# Tuning an antibody Fv against SecA

The target is preprotein translocase subunit SecA from Rummeliibacillus.

Target sequence, possibly a single domain: MYTVHFLDGKDIVLSQLLRQLPKVGDDLRIKGRKGKVLEIIYNNEKSVNVNVHFEEKKKAPVVAVQFGKKKK

Starting Fv, numbered sequentially along each chain: VH: QVQLVQSGAEVKKPGASVKVSCKASGYTFTDSQINWMRQAPGQGLEWMGWINVLVGISTYADKFQGRVTFTLDTSISTAYMELSRLRSDDTAVYYCARIPLIIVPSGYEIDIWGQGTLVTVSS VL: DVVMTQSPLSLPVTLGQPASISCRSSQSLVSIDGKSRLHWYLQKPGQSPQLLIYLASNRASGVPDRFSGSGSGTDFTLKISRVEAEDVGVYYCMQRLTLKLTFGQGTKLEIK

A model of the two together, with the target as the first chain:
């Protein structure tokens, strides 16, 4: 069993106890965000940090701000 | 032998672009990410960003966002850094360096650097 | 972004004497396992940087035991117990708590 910490930059977004480690390049979804495993760092024989690249979600405009296509 | 060999020195005019190559040998290129640094004459090391060789995802330091692009040719184990709209203060030695995608307790993060590529920007 | 600050920036040393270089980060570099993700590099004149110390205190392969690293969190020290001529160069601390790297400004060690 491994303690696995999934990271978005400096932030832990999920920690789990897993029988198998994720692999670099694996696709995953954490709290509705699609991500891809970038790097695996062994803290010790039973604990790893997994750096994940999460896809950016486009937000609905809060005010008159648009996302996706910026005005010049 | 594990090494990164960079392309030769370049002289450019302001407004031009430069593309520096970094050829890996002695290890599986796709097991790594390539980080790019630069060092202006008499100055310290400055990180420009990285590219993950396995998945092709890049991150650029804020200072270089919009001017730098990292690309790969995995068929020849080579990473490229292209810096556009050159200015005289872009004169520097540019380095590539490897970080493994799986870091074990006995492994190093950045332990292999290219020899550096001098880029001189002058009118 | 994490800011790394070294002192001194210039360090003239008499051969055979000790040397000490300080590195401070703007935020804690402690990972979940309690280790600080802080590394030291030496750039000898005309050469690419070389790893000296990793994870604050571990000597890289081939590094003489006169080099030692210490500290945790935000304050780190590199010590050379007896400076030799081959130790001349610029010393950099570097953090990689995340995938982004930050270098200190460098400390130029010279024999006076």
């Amino acid at each position: 069993m491994y303690t696995v910490h999934f990271l978005d930059g400096k932030d832990i977004v999920l920690s789990q106890l897993l029988r198998q480690l994720p692999k670099v390049g694996d696709d995953l979804r954490i709290k509705g965000r699609k991500g891809k495993v970038l790097e695996i760092i062994y803290n010790n024989e039973k604990s790893v940090n997994v750096n994940v690249h999460f896809e950016e979600k486009k937000k609905a405009p809060v005010v008159a701000v648009q996302f996706g296509k910026k005005k010049k | 032998q594990v090494q990164l060999v960079q392309s030769g020195a370049e002289v450019k005019k302001p407004g031009a672009s430069v593309k520096v190559s970094c050829k890996a040998s002695g290890y599986t290129f796709t097991d790594s990410q390539i980080n790019w640094m630069r060092q202006a004459p008499g100055q310290g090391l400055e990180w420009m960003g990285w590219i993950n060789v396995l998945v092709g995802i890049s991150t650029y330091a804020d200072k270089f966002q919009g001017r730098v692009t990292f690309t790969l040719d995995t068929s020849i184990s080579t990473a490229y850094m292209e810096l556009s709209r050159l200015r005289s203060d872009d004169t520097a030695v540019y380095y590539c360096a490897r970080i493994p995608l799986i870091i074990v307790p006995s492994g190093y993060e950045i332990d292999i650097w290219g020899q550096g590529t001098l880029v001189t920007v002058s009118s | 972004d994490v800011v790394m600050t070294q002192s001194p920036l210039s360090l003239p040393v008499t051969l055979g004497q000790p040397a000490s270089i300080s590195c401070r980060s703007s935020q804690s570099l402690v990972s979940i396992d309690g280790k600080s993700r802080l590394h030291w590099y030496l750039q000898k004149p005309g050469q690419s940087p070389q790893l000296l110390i990793y994870l604050a205190s571990n000597r890289a392969s081939g590094v003489p035991d006169r080099f030692s690293g210490s500290g945790s969190g935000t304050d780190f020290t590199l010590k050379i117990s007896r400076v030799e001529a081959e130790d001349v160069g610029v010393y950099y601390c570097m953090q990689r708590l995340t995938l982004k790297l930050t270098f200190g400004q460098g400390t130029k060690l010279e024999i006076k």

Every structure and binding change here comes from a computational model, and none has been measured.

## 1. Heavy P100A + L101D

Heavy P100A + L101D is predicted to be a large step back from the starting design, our initial running best. In CDR-H3, Leu101 rests against target Val24 and makes a backbone hydrogen bond with target Ile40, while Pro100 grazes target Glu39.

The mutant cannot be placed reliably on the target. A charge beside valine and a loop loosened by losing proline could both hurt, but their effects cannot be separated.

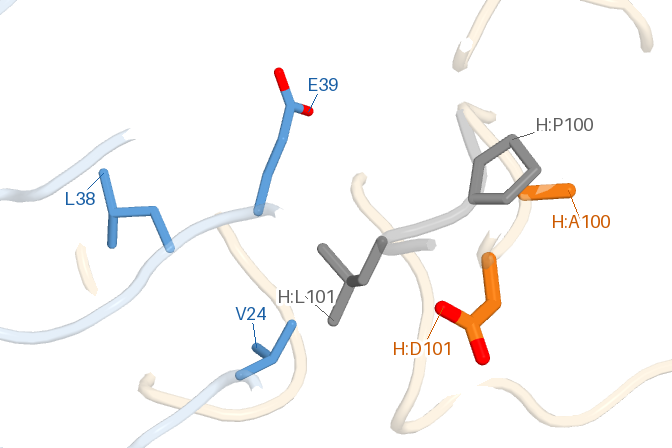
Heavy P100A + L101D near target Val24, Leu38 and Glu39, with old side chains gray, new ones orange and target residues blue. Throughout, dashed lines are the polar contacts of just the one model drawn; the discussion ignores those that don't recur across predictions.

## 2. Light R96K

With light R96K, predicted binding suffers. Arg96 in CDR-L3 forms a salt bridge with target Glu39, and the mutant's docking is uncertain. Lysine keeps the charge, so arginine's reach or its broad hydrogen-bonding tip may matter too.

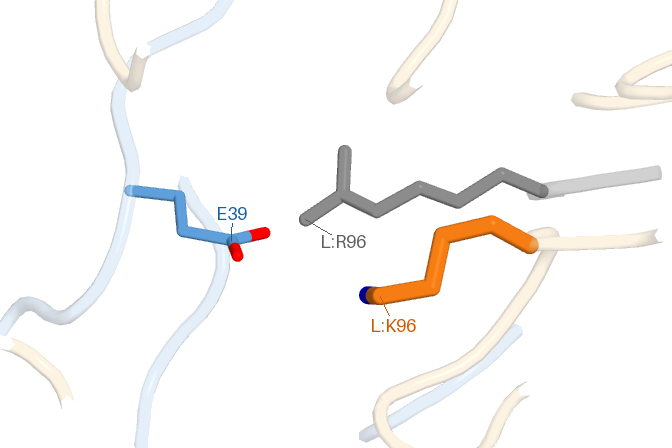
Light R96K beside target Glu39.

## 3. Heavy I102D + light I32V

The heavy I102D + light I32V mutant is modelled as a far weaker binder. Heavy Ile102 normally lies against target Tyr42, and light Ile32 against target His5 and Ile12.

No dependable arrangement emerges for the mutant. Aspartate brings charge to a hydrophobic contact and valine shortens another, so either could be responsible.

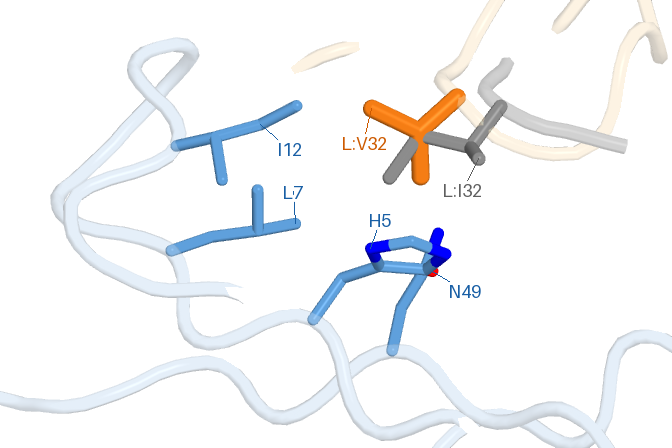
Light I32V with target His5, Leu7, Ile12 and Asn49.

## 4. Heavy I57T + light I32S

Heavy I57T + light I32S is a large predicted regression from the running best. Heavy Ile57, in CDR-H2, touches target Leu38 and His53, while light Ile32, in CDR-L1, covers target His5 and Ile12.

Both become smaller and more polar, which plausibly costs hydrophobic contact, though the model cannot say where the mutant sits.

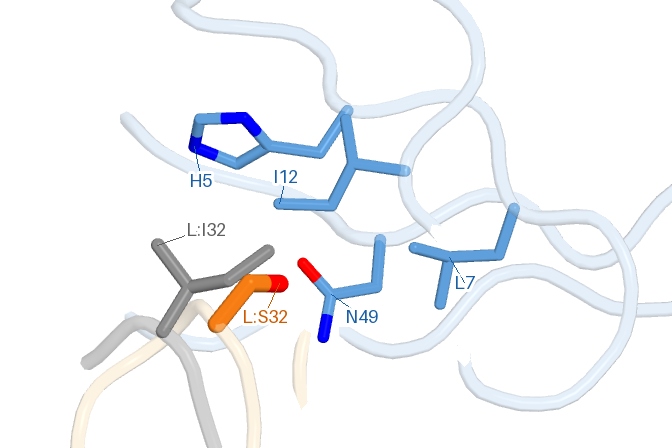
Light I32S laid onto the earlier design's pose, with target His5, Leu7, Ile12 and Asn49.

## 5. Heavy I102G

With heavy I102G, computed binding falls sharply. Glycine removes the side chain that meets target Tyr42, and the complex is no longer predicted with confidence. This lone substitution suggests that position 102 supplies useful packing, restrains CDR-H3, or both.

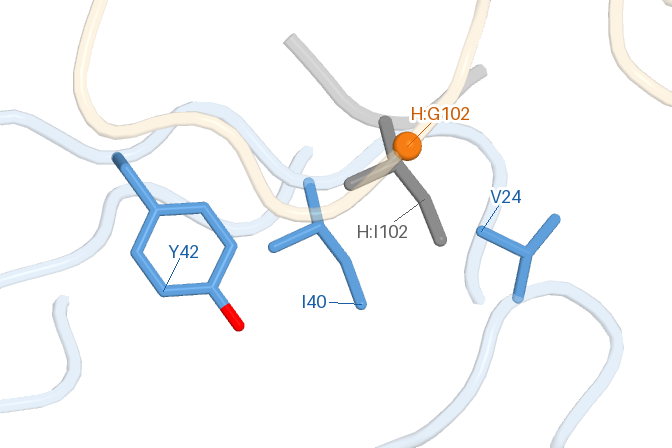
Heavy I102G laid onto the earlier design's pose, with target Val24, Ile40 and Tyr42.

## 6. Heavy I110L

The heavy I110L mutant is modelled as a much stronger binder and becomes the running best. Neither residue at this CDR-H3 position holds a steady contact with the target.

Elsewhere, light Gln27 gains a hydrogen bond to target Lys10. Leucine may change how the loops settle, but the local contacts do not explain so large a gain.

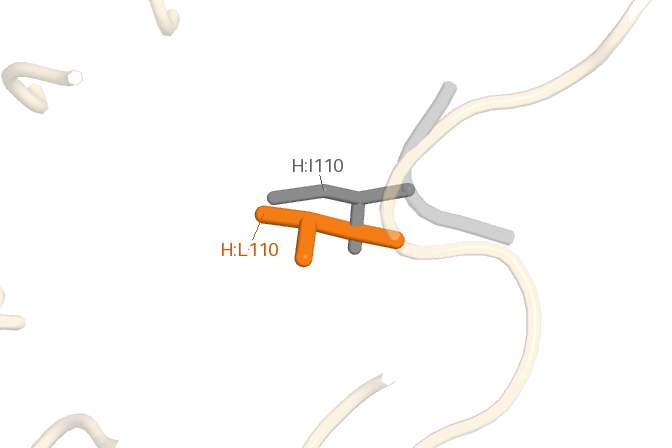
Heavy I110L, with no target residue close enough to draw.

## 7. Heavy V104T

Heavy V104T is a predicted improvement on the running best and is carried forward. Valine and threonine both only brush target Tyr42, while neighbouring heavy Ile103 picks up contact with target Glu39.

Threonine keeps valine's branched shape and adds a hydroxyl, which may suit a position so little covered by the target.

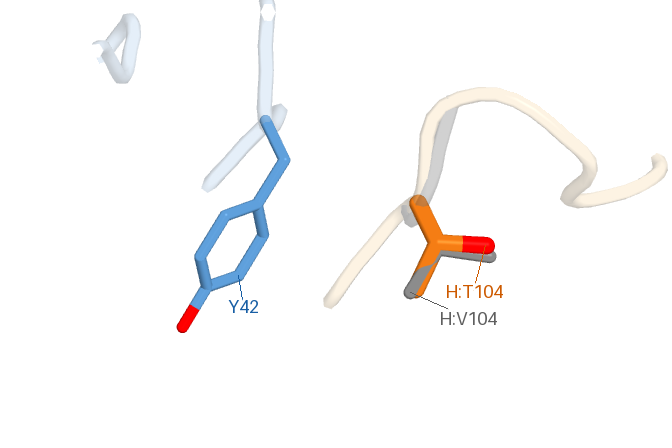
Heavy V104T near target Tyr42.

## 8. Heavy S58T

With heavy S58T, predicted binding is essentially unaffected, so serine stays. Neither side chain at this CDR-H2 position consistently reaches the target. A hydrogen bond appears between heavy Gln33 and target Glu39, with no evident net benefit.

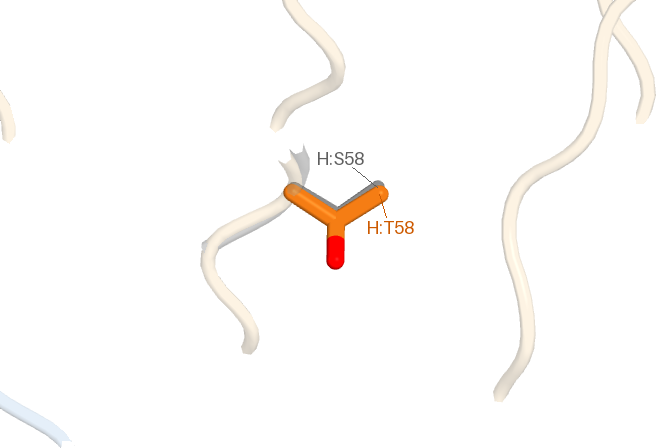
Heavy S58T, with no target residue near enough to show.

## 9. Heavy N52S + P105S

The heavy N52S + P105S mutant is expected to bind far more weakly. In the running best, heavy Asn52 hydrogen-bonds to the backbone of target Leu38, and heavy Pro105 leans on target Tyr42. Neither serine keeps hold of the target.

Heavy Gln33 gains a hydrogen bond to target Glu39 and heavy Val55 meets target Leu38, apparently without compensating. Either substitution could drive the loss.

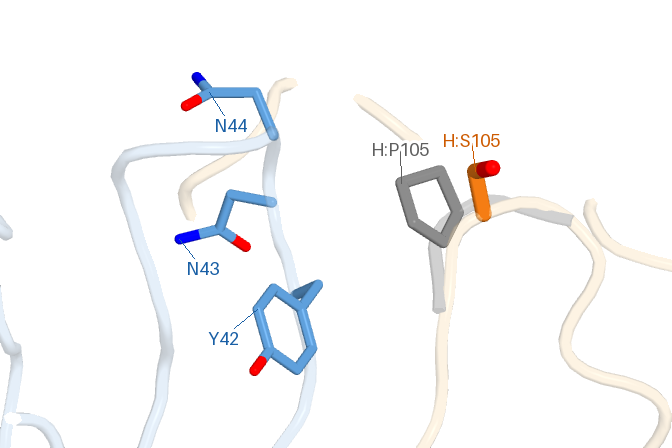
Heavy P105S with target Tyr42, Asn43 and Asn44.

## 10. Light K35H

Light K35H brings no real predicted change from the running best and is not kept. Lys35 in CDR-L1 skims target Asn43, and histidine makes no lasting contact, suggesting that this glancing touch contributes little.

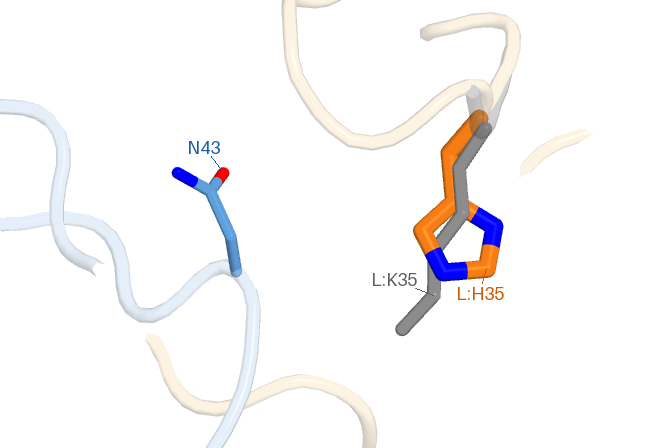
Light K35H near target Asn43.

## 11. Heavy I102L

With heavy I102L, modelled binding weakens. Leucine settles against target Ile40 instead of Tyr42, and the hydrogen bond from heavy Gln33 to target Glu39 appears again.

The two side chains are similarly large and hydrophobic, so shape is the likely issue. Isoleucine branches at the beta carbon, next to the backbone, while leucine branches one carbon farther out.

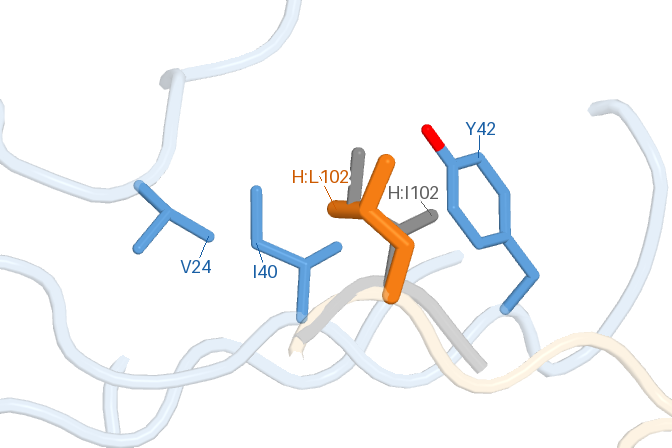
Heavy I102L with target Val24, Ile40 and Tyr42.

## 12. Heavy P105H

The heavy P105H mutant is predicted to be a much weaker binder. Proline's contact with target Tyr42 disappears, and histidine finds no steady replacement.

Proline both fits well against aromatic rings and stiffens loops. Losing those properties could explain this result and may have contributed in mutant 9.

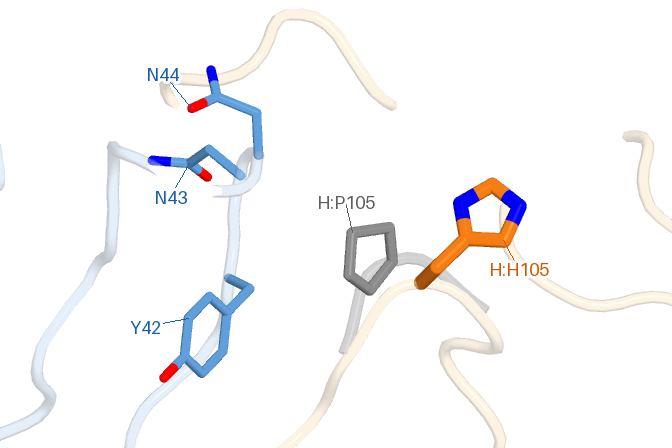
Heavy P105H with target Tyr42, Asn43 and Asn44.

## 13. Light R96K

Light R96K, now on a design carrying heavy V104T + I110L, is a large predicted setback. Lysine preserves the salt bridge to target Glu39, but light Leu99 loses its contact with that same glutamate.

Together with mutant 2, this suggests that arginine's geometry supports the local fit in a way charge alone cannot.

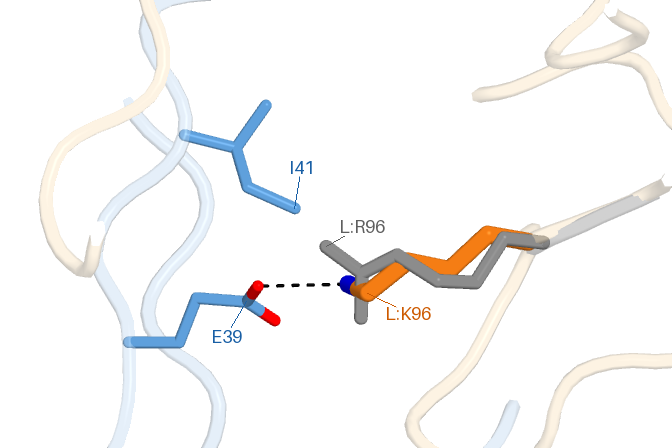
Light R96K with target Glu39 and Ile41.

## 14. Heavy Q33S + I102V

With heavy Q33S + I102V, predicted binding improves, and both substitutions join the running best. In CDR-H1, serine gives up glutamine's faint contact with target Glu39. Heavy Val102 stays against target Tyr42.

Valine shares isoleucine's beta branch, which aspartate, glycine and leucine lack, and this may be why it fits. Neither substitution is tested alone, so the gain belongs to the pair.

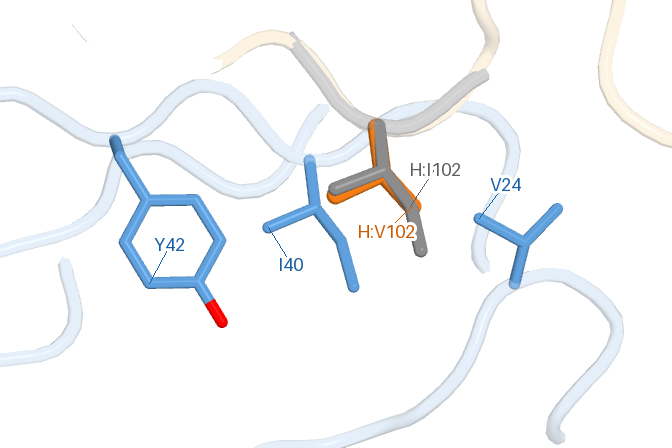
Heavy I102V with target Val24, Ile40 and Tyr42.

## 15. Heavy N52F

The heavy N52F mutant is modelled as a far weaker binder. Phenylalanine touches target Leu38 but cannot make asparagine's hydrogen bond to its backbone.

Heavy Trp50 also loses target Leu38, and light Leu99 loses target Leu38 and Glu39. The bulky ring seems to make its own contact at its neighbours' expense.

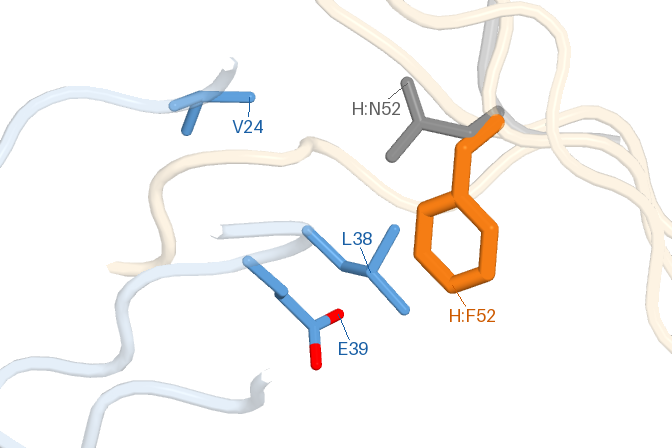
Heavy N52F with target Val24, Leu38 and Glu39.

## 16. Heavy I103K

Heavy I103K is a large predicted regression from the running best. Lysine retains the backbone hydrogen bonds with target Ile40 and Tyr42, still touches target Ile41, and adds a salt bridge to target Glu39.

These contacts do not explain the loss. Perhaps stripping water from lysine costs more than the bridge returns, especially as light Arg96 already pairs with that glutamate.

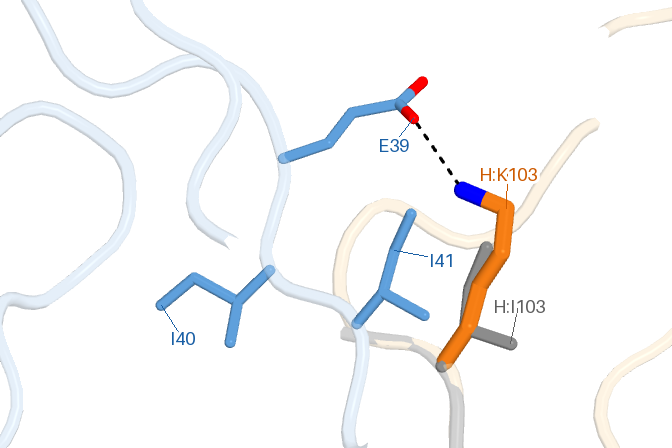
Heavy I103K with target Glu39, Ile40 and Ile41.

## What this target wants

The best design overall is mutant 14, carrying heavy Q33S + I102V + V104T + I110L and an unchanged light chain. Its interface is modelled with confidence, and its predicted binding is far better than the starting design's.

Final sequence: VH: QVQLVQSGAEVKKPGASVKVSCKASGYTFTDSSINWMRQAPGQGLEWMGWINVLVGISTYADKFQGRVTFTLDTSISTAYMELSRLRSDDTAVYYCARIPLVITPSGYELDIWGQGTLVTVSS VL: DVVMTQSPLSLPVTLGQPASISCRSSQSLVSIDGKSRLHWYLQKPGQSPQLLIYLASNRASGVPDRFSGSGSGTDFTLKISRVEAEDVGVYYCMQRLTLKLTFGQGTKLEIK

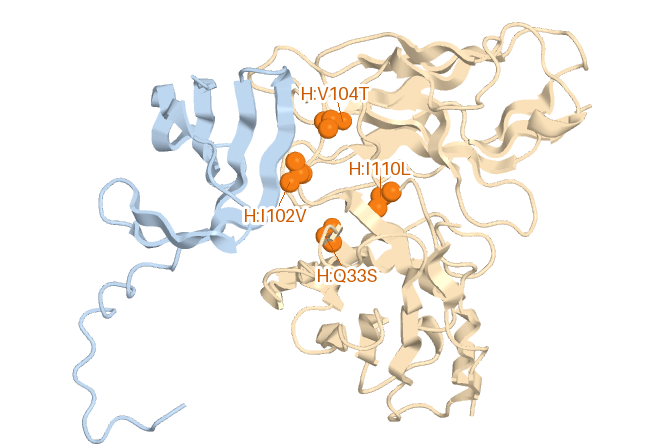
The final complex, with the target pale blue, the binder pale orange and side chains that differ from the start as orange spheres.

The predictions favor a binder that grips the target strand from Leu38 to Tyr42. Heavy Leu101 and Ile103 pair with its backbone and lay hydrophobic side chains against target Val24 and Ile41. Target Tyr42 appears best served by a beta-branched hydrophobic residue at heavy 102 and proline at heavy 105.

Among polar contacts, the predictions favor asparagine at heavy 52 for the backbone of target Leu38 and arginine at light 96 for target Glu39. Heavy Trp50 and Ile57 and light Ile32 and Leu99 add hydrophobic cover, though none is tested alone. Positions with little or no target contact also count, with threonine preferred at heavy 104 and leucine at heavy 110.

The models argue against charges at heavy 101 to 103, most directly at 103, and against a bulky ring at heavy 52 or lysine at light 96. A new salt bridge or packing contact is not enough reason to keep a substitution, since either can accompany much weaker predicted binding.